# Side-chain changes in a minibinder for riboflavin kinase

The starting design is a 63-residue minibinder that lays two helices against riboflavin kinase from Thermoplasma volcanium. All structures and effects of sequence changes described here are computed, not measured.

Target sequence: MDTSDQYYRAIKKIKEASDSSNKAYLTSSKLANMLGLSQQSASRIIIDLEKLGYITRTVSKRGQLLTITEKGLDLLYTEFAELSRILSIKSNIVMTGIVVPGMGEGKYYISRKQYIIQFQEKLGIIPYLGTLNIKVDPSSIPELRKLRGFTGIHIEGFRTEDRTFGSVKAFRCKTNGVPSFLIMPERTVYTDVVEIISDKYLRNELNLKDGDEVTIEVTA

Starting binder: MSKEEREDRRFEEILAQLFARLMIQGGMDGLAEHVGIVAYFLGADAARRALDRGIELYRASQQ

Computed backbone of the complex, before any changes:
């Protein structure tokens, strides 16, 4: 069995044993039984998963607590997205969240010539120069994790003399029913804030202020 | 014409279309902000050219 397959299988079993906070009390012996491996092999797998950042370990009065990180969850959701593509299964991802102010940088980075030309070519829009920033509700975080696993529409990164601008992935969506695109870095950043672009000024179109709730619907 | 010059001319036309759209959609605060962003990245002359072109497109759309 390939080493990466063992990590995936182990994370699956840990997730299956985990509570809603992605935590499980597991010894290497119990994990070995779940995987059909020796205790020594399971112990090595736990060490490797921690080194690679897929889990963290803490010792408590109750024993060894394994917590699956966002990176560990992403291993599962990336495989889910790949299987969905292979099996021709479409996911309808629905998230709720609240409008938050941007950090001020969003309008400047999406305004770059190299992004704008691709938005027109690949998304078919000339975006309003700004992002609608949505803090995803805690109840919708599982849907956000699912969305992160999908490839989306690739927007190629570029370099200027000053710095590198990363590749972006875009998802066609509806924000309170208005056609838009949810964008995120291809190099995963585990944040609960998503950025929405549209050819419309969404705050005005939807009469939105900071703190207002929105629904984002994506078919991935 | 070089690849970069073609991209710059295309980008200016894209910006002109954006400015015209903002005028049609009634976003004058948005227009002022967008002209400022363009002036920041491309300079005042490019922003003026795109705005002038955008006004032409807007006026044509009203006929």
């Amino acid at each position: 069995m390939d080493t990466s397959d063992q990590y995936y299988r182990a994370i699956k079993k840990i997730k299956e044993a985990s509570d809603s906070s992605n935590k499980a009390y597991l010894t290497s012996s119990k994990l070995a039984n779940m995987l059909g491996l020796s205790q020594q092999s399971a112990s090595r797998i736990i060490i490797d998963l921690e080194k690679l950042g897929y889990i963290t370990r803490t010792v408590s009065k109750r024993g060894q607590l394994l917590t699956i990180t966002e990176k560990g969850l992403d291993l599962l959701y990336t495989e889910f997205a790949e299987l969905s593509r292979i099996l021709s299964i479409k996911s309808n991802i629905v998230m709720t969240g609240i409008v938050v102010p941007g950090m001020g940088e969003g309008k400047y980075y999406i305004s770059r010539k190299q992004y704008i030309i691709q938005f027109q070519e690949k998304l078919g829009i000339i975006p309003y120069l700004g992002t609608l920033n949505i803090k995803v509700d805690p109840s919708s975080i599982p849907e956000l994790r699912k969305l992160r696993g999908f490839t989306g529409i690739h927007i190629e990164g570029f370099r200027t003399e000053d710095r590198t601008f990363g590749s972006v992935k875009a998802f066609r969506c509806k924000t309170n029913g208005v056609p838009s695109f949810l964008i995120m870095p291809e190099r995963t950043v585990y944040t609960d804030v998503v950025e929405i672009i549209s050819d419309k000024y969404l705050r005005n179109e939807l009469n939105l202020k900071d703190g207002d709730e929105v629904t984002i619907e994506v078919t991935a | 014409m070089s690849k970069e010059e073609r991209e710059d001319r295309r980008f200016e036309e894209i910006l002109a279309q954006l400015f015209a759209r903002l005028m049609i959609q009634g976003g004058m605060d948005g227009l002022a902000e967008h002209v400022g962003i363009v002036a920041y990245f491309l300079g005042a002359d490019a922003a003026r050219r795109a705005l002038d072109r955008g006004i032409e497109l807007y006026r044509a759309s009203q006929q």

The binder's first helix runs across target Lys113, Ile116, Ile117 and Gln120 toward a loop bearing Ile126, Tyr128 and Leu129. Its second helix meets that loop and target Lys107, Tyr108, Ser111 and Arg112. Throughout, residues numbered above 100 belong to the target, and the rest to the binder.

Each variant is made from, and compared with, the best design so far, called the incumbent.

## 1. Positions 7, 10 and 33

Q: Binder Glu7 rests against target Lys113 and Ile117, Arg10 meets Ile117, Gln120 and Glu121, and Glu33 pairs with Lys107. Is predicted binding better or worse with phenylalanine in place of Glu7, tyrosine in place of Arg10 and tryptophan in place of Glu33?

A: Far worse, and the binder can no longer be placed reliably. Trading the salt bridges of Arg10 and Glu33 for bulky rings may contribute, but no single change can be blamed.

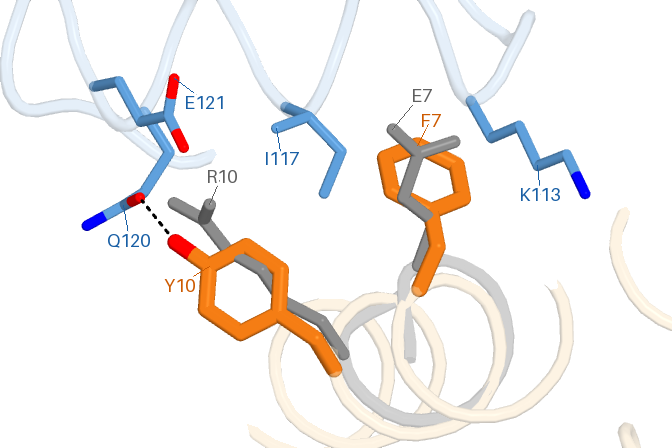
Phenylalanine in place of Glu7 and tyrosine in place of Arg10, with old side chains gray, new ones orange, and target Lys113, Ile117, Gln120 and Glu121 blue. In every panel, a dashed line is a polar contact in that particular model; the text goes by what most predictions agree on, which may be fewer bonds.

## 2. Position 37

Q: Ile37, on the second helix, lies against target Lys107 and Leu129. How does valine in place of Ile37 affect the predicted favourability of binding?

A: It goes down. Valine contacts target Tyr108 instead, suggesting that a side chain one carbon smaller fits this spot less well.

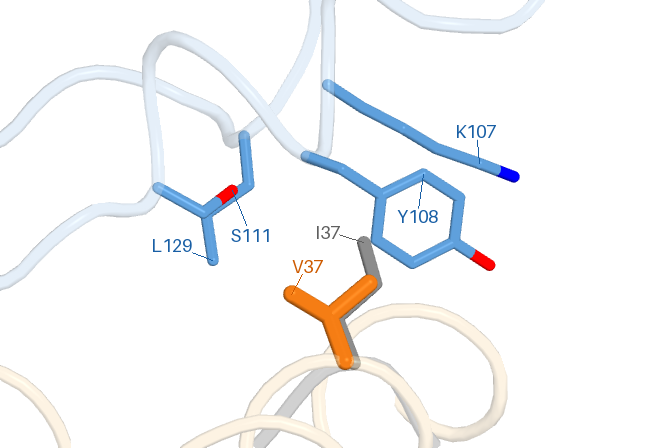
Valine in place of Ile37, with target Lys107, Tyr108, Ser111 and Leu129.

## 3. Position 15

Q: Leu15, on the first helix, makes no consistent target contact. Would methionine in place of Leu15 make the design bind any differently?

A: Yes, it is predicted to bind more strongly, and this variant becomes the incumbent. Methionine grazes target Ile116 and Leu129, perhaps because its longer, flexible chain reaches toward that hydrophobic surface. Elsewhere, Glu4 gains a salt bridge to target Lys113, while Arg10 loses its bridge to Glu121.

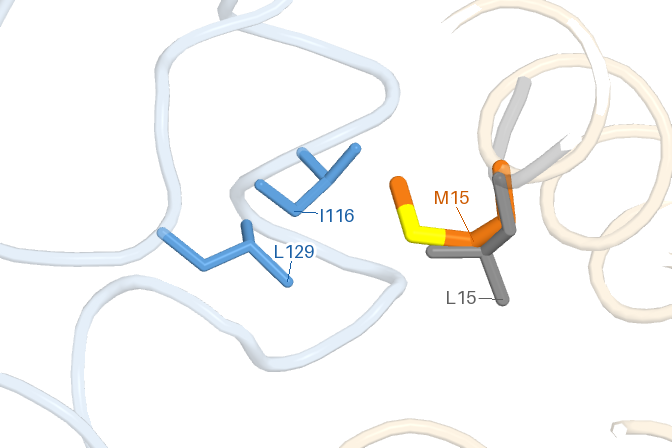
Methionine in place of Leu15, with target Ile116 and Leu129.

## 4. Position 34

Q: His34, on the second helix, nestles against target Tyr128 and Leu129 and hydrogen-bonds to the Leu129 backbone. Does valine in place of His34 improve or worsen binding?

A: It greatly worsens predicted binding. Valine only brushes Leu129, and binder Leu22 loses contact with Tyr128. The likely problem is that this short, nonpolar side chain can neither make the hydrogen bond nor reach Tyr128.

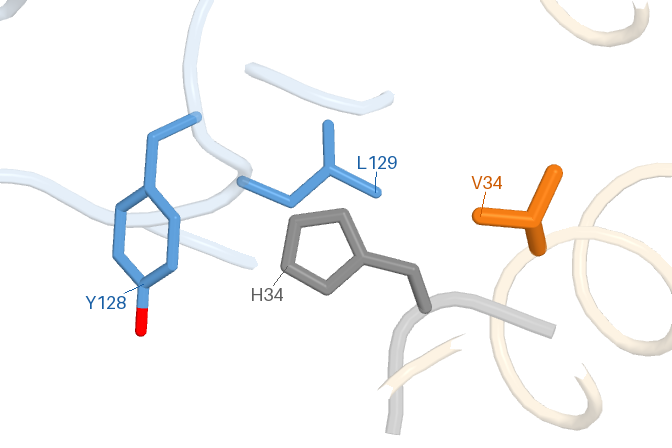
Valine in place of His34, with target Tyr128 and Leu129.

## 5. Position 4

Q: Glu4, early in the first helix, forms a salt bridge with target Lys113. With tryptophan in place of Glu4, does predicted binding go down?

A: No, it stays about level, and the incumbent remains. Tryptophan skims Lys113, while binder Glu7 takes up a salt bridge to that lysine, possibly compensating.

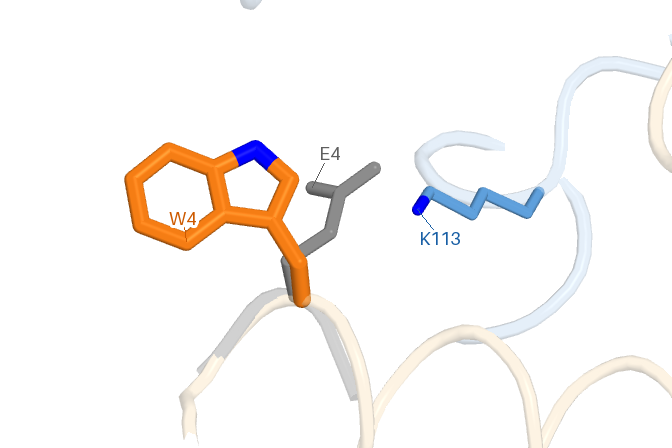
Tryptophan in place of Glu4, with target Lys113.

## 6. Position 41

Q: Phe41, on the second helix, sits against target Tyr108, Ser111 and Arg112. Does glutamine in place of Phe41 leave binding better or worse?

A: Neither; predicted binding is about equal, and the change is not kept. Glutamine stays against Arg112 and hydrogen-bonds to the backbone of target Ser111 and Lys113. These polar contacts may offset the loss of the ring.

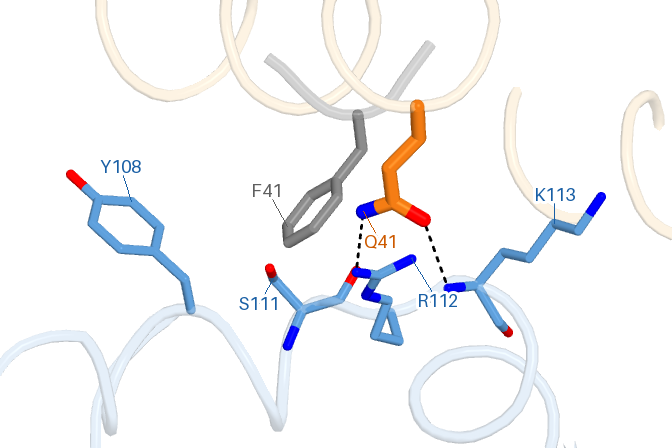
Glutamine in place of Phe41, with target Tyr108, Ser111, Arg112 and Lys113.

## 7. Position 11

Q: Phe11, on the first helix, presses against target Lys113 and Ile116. Would leucine in place of Phe11 make the design bind any differently?

A: Yes, it is expected to bind more weakly. Leucine touches the same residues, although nearby Glu7 and Arg10 lose contact with target Lys113 and Ile117, respectively. A broad ring probably covers Ile116 and the lysine's hydrocarbon stem more fully.

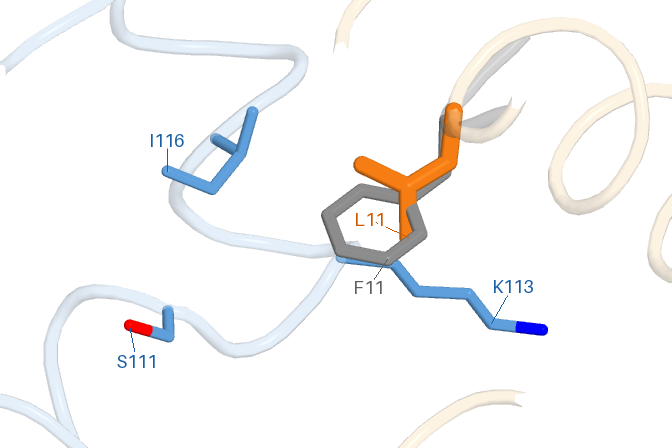
Leucine in place of Phe11, with target Ser111, Lys113 and Ile116.

## 8. Position 34

Q: His34 touches target Tyr128 and Leu129 and bonds to the latter's backbone. Can you tell whether glutamine in place of His34 improves or worsens binding?

A: It looks neutral in the prediction, so histidine stays. Glutamine reproduces both the packing and the hydrogen bond, plausibly because its amide offers a donor at about the reach of a histidine ring nitrogen.

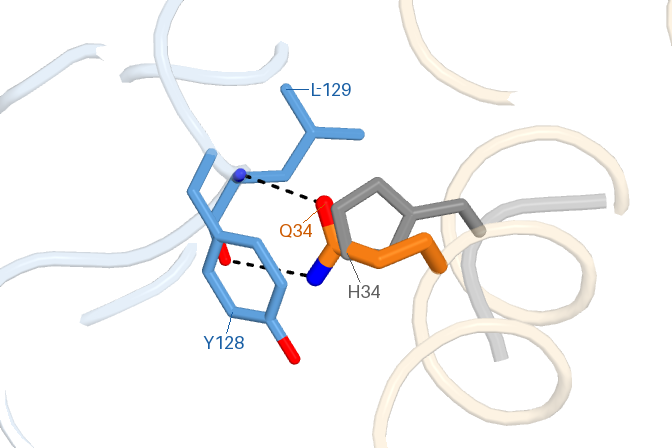
Glutamine in place of His34, with target Tyr128 and Leu129.

## 9. Position 11

Q: The ring of Phe11 covers target Lys113 and Ile116. With aspartate in place of Phe11, does predicted binding fall?

A: Yes, steeply, and no dependable bound arrangement emerges. Although aspartate could in principle pair with lysine, it probably strips away hydrophobic packing and puts a poorly hydrated charge beside Ile116.

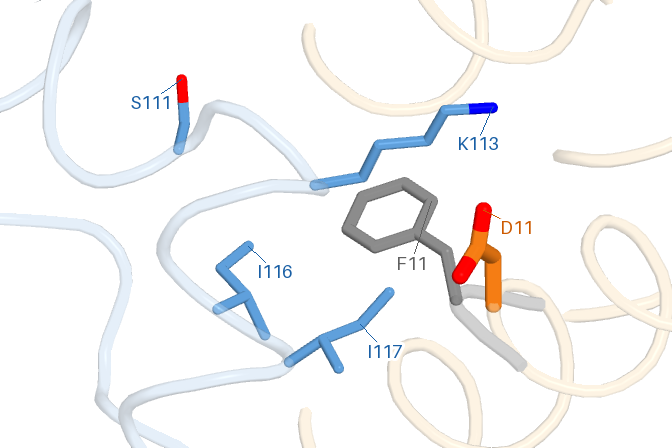
Aspartate in place of Phe11, with target Ser111, Lys113, Ile116 and Ile117.

## 10. Position 34

Q: His34 lies along target Tyr128 and Leu129, bonded to the Leu129 backbone. Is the modelled binding better or worse with tyrosine in place of His34?

A: Far worse. Tyrosine still touches Leu129, but it loses Tyr128 and hydrogen-bonds to the backbone of target Pro127 instead, and the binder shifts. The longer side chain seems not to fit the original arrangement.

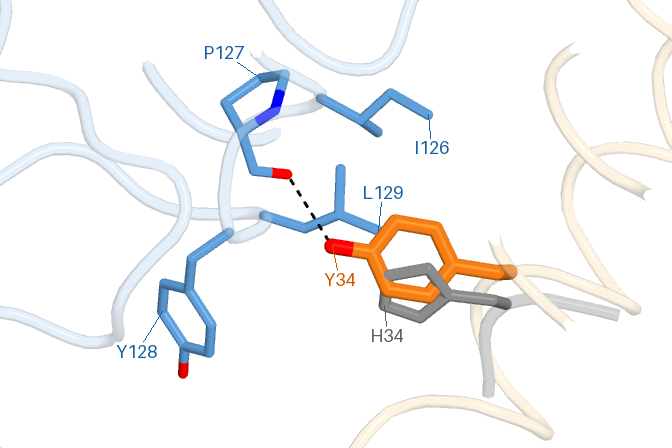
Tyrosine in place of His34, with the old binder laid onto the new pose beside target Ile126, Pro127, Tyr128 and Leu129.

## 11. Position 41

Q: Phe41 contacts target Tyr108, Ser111 and Arg112. How does serine in place of Phe41 affect the computed favourability of binding?

A: It is essentially unaffected, and the incumbent stands. Serine makes only glancing contact with Ser111, while Met15 settles against target Ile116 and Ile37 against Tyr108. As with glutamine, the result suggests that the ring is dispensable despite its contacts.

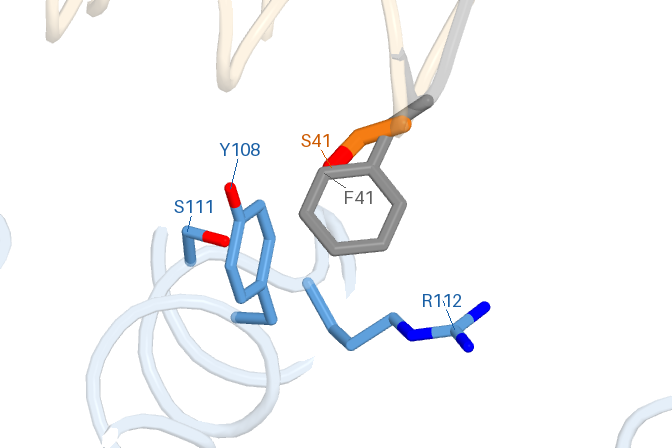
Serine in place of Phe41, with target Tyr108, Ser111 and Arg112.

## 12. Position 8

Q: Asp8, on the first helix, makes a salt bridge with target Lys113. Would histidine in place of Asp8 make the design bind any differently?

A: No, predicted binding is much the same, and the change is dropped. Histidine touches Lys113 only lightly. The lost bridge may matter little because binder Glu4 still pairs with that lysine.

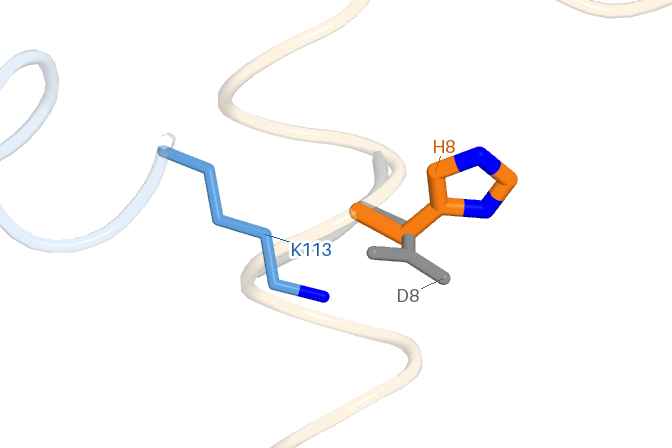
Histidine in place of Asp8, with target Lys113.

## 13. Position 34

Q: His34 contacts target Tyr128 and Leu129, including the backbone hydrogen bond. Does glutamate in place of His34 improve or worsen predicted binding?

A: It worsens it. Glutamate keeps only the packing against Leu129, while Arg21 loses target Asp199 and Leu22 loses Tyr128. Glutamate is shaped like the tolerated glutamine, but its carboxylate cannot donate a hydrogen bond, which suggests that this site prefers a neutral donor.

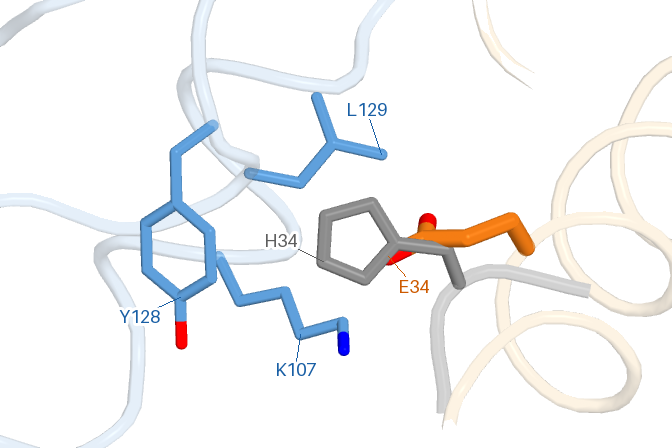
Glutamate in place of His34, with target Lys107, Tyr128 and Leu129.

## 14. Position 37

Q: Ile37 rests against target Lys107 and Leu129. With leucine in place of Ile37, does predicted binding go down?

A: Yes, it does. Leucine keeps those partners and adds target Tyr108, so the contacts do not explain the decline. Since valine also falls short, isoleucine's particular shape may matter.

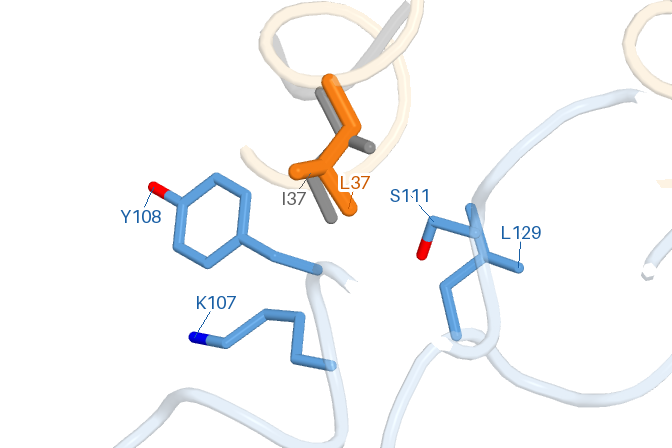
Leucine in place of Ile37, with target Lys107, Tyr108, Ser111 and Leu129.

## 15. Position 42

Q: Leu42, on the second helix, has no lasting contact with the target. Does tyrosine in place of Leu42 leave predicted binding better or worse?

A: Better, and Tyr42 joins Met15 in the incumbent. Tyrosine lies against target Lys113 and hydrogen-bonds to its backbone, so its reach and hydroxyl probably supply a new anchor. Met15 also rests more firmly on target Ile116, and Arg10 regains its salt bridge to Glu121.

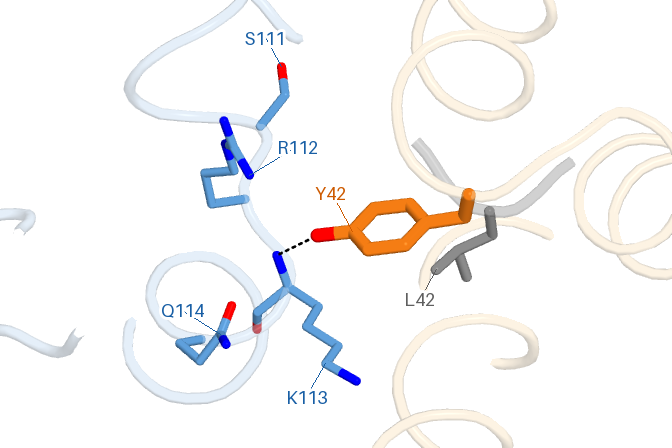
Tyrosine in place of Leu42, with target Ser111, Arg112, Lys113 and Gln114.

## 16. Positions 8, 14 and 27

Q: Asp8 pairs with target Lys113, first-helix Ile14 meets target Ile116, Ile117, Gln120 and Ile126, and Gly27, in the binder's loop, has no regular partner. How is the predicted favourability of binding affected by serine in place of Asp8, leucine in place of Ile14 and aspartate in place of Gly27?

A: It goes up slightly, and all three changes are kept. Ser8 hydrogen-bonds to Lys113, Leu14 retains isoleucine's partners, and Asp27 just brushes target Tyr128 and Tyr201. Arg10 loses its bridge to target Glu121. The small gain cannot be assigned to any one change.

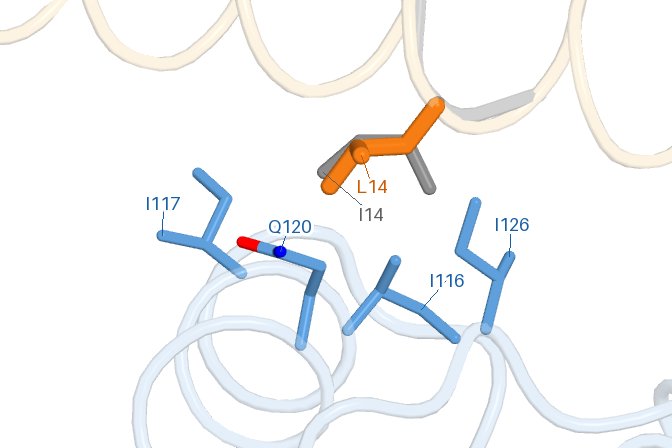
Leucine in place of Ile14, with target Ile116, Ile117, Gln120 and Ile126.

## What the target wants from a binder

The best design overall is variant 16, which carries Ser8, Leu14, Met15, Asp27 and Tyr42 and is predicted to bind far better than the start.

Final binder: MSKEERESRRFEELMAQLFARLMIQGDMDGLAEHVGIVAYFYGADAARRALDRGIELYRASQQ

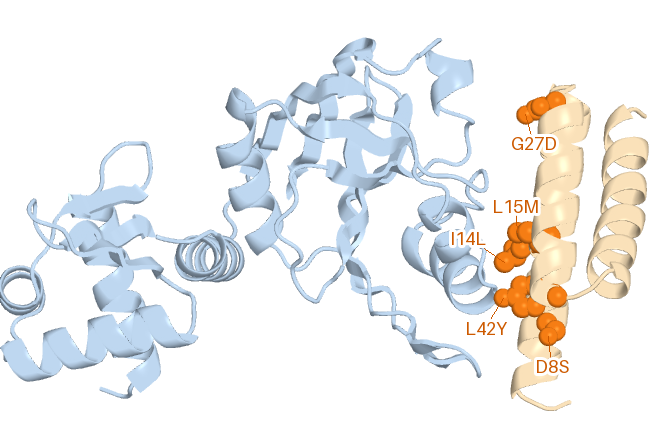
The final complex, with the target pale blue, the binder pale orange and side chains that differ from the start as orange spheres.

Among the positions tested, binder residues 11, 34 and 37 appear to carry the interface. The predictions favor phenylalanine at 11 over target Lys113 and Ile116, histidine or glutamine at 34 to bond with the Leu129 backbone, and isoleucine at 37 against Lys107 and Leu129. They also reward longer side chains that reach the target, namely methionine at 15 toward Ile116 and tyrosine at 42 toward the Lys113 backbone. Positions 4, 8 and 41 tolerate the replacements tried.

The predictions argue against smaller or charged residues at 11, against valine, tyrosine or glutamate at 34, and against even close relatives of isoleucine at 37. They also disfavor replacing the charged residues at 7, 10 and 33 with aromatic ones all at once.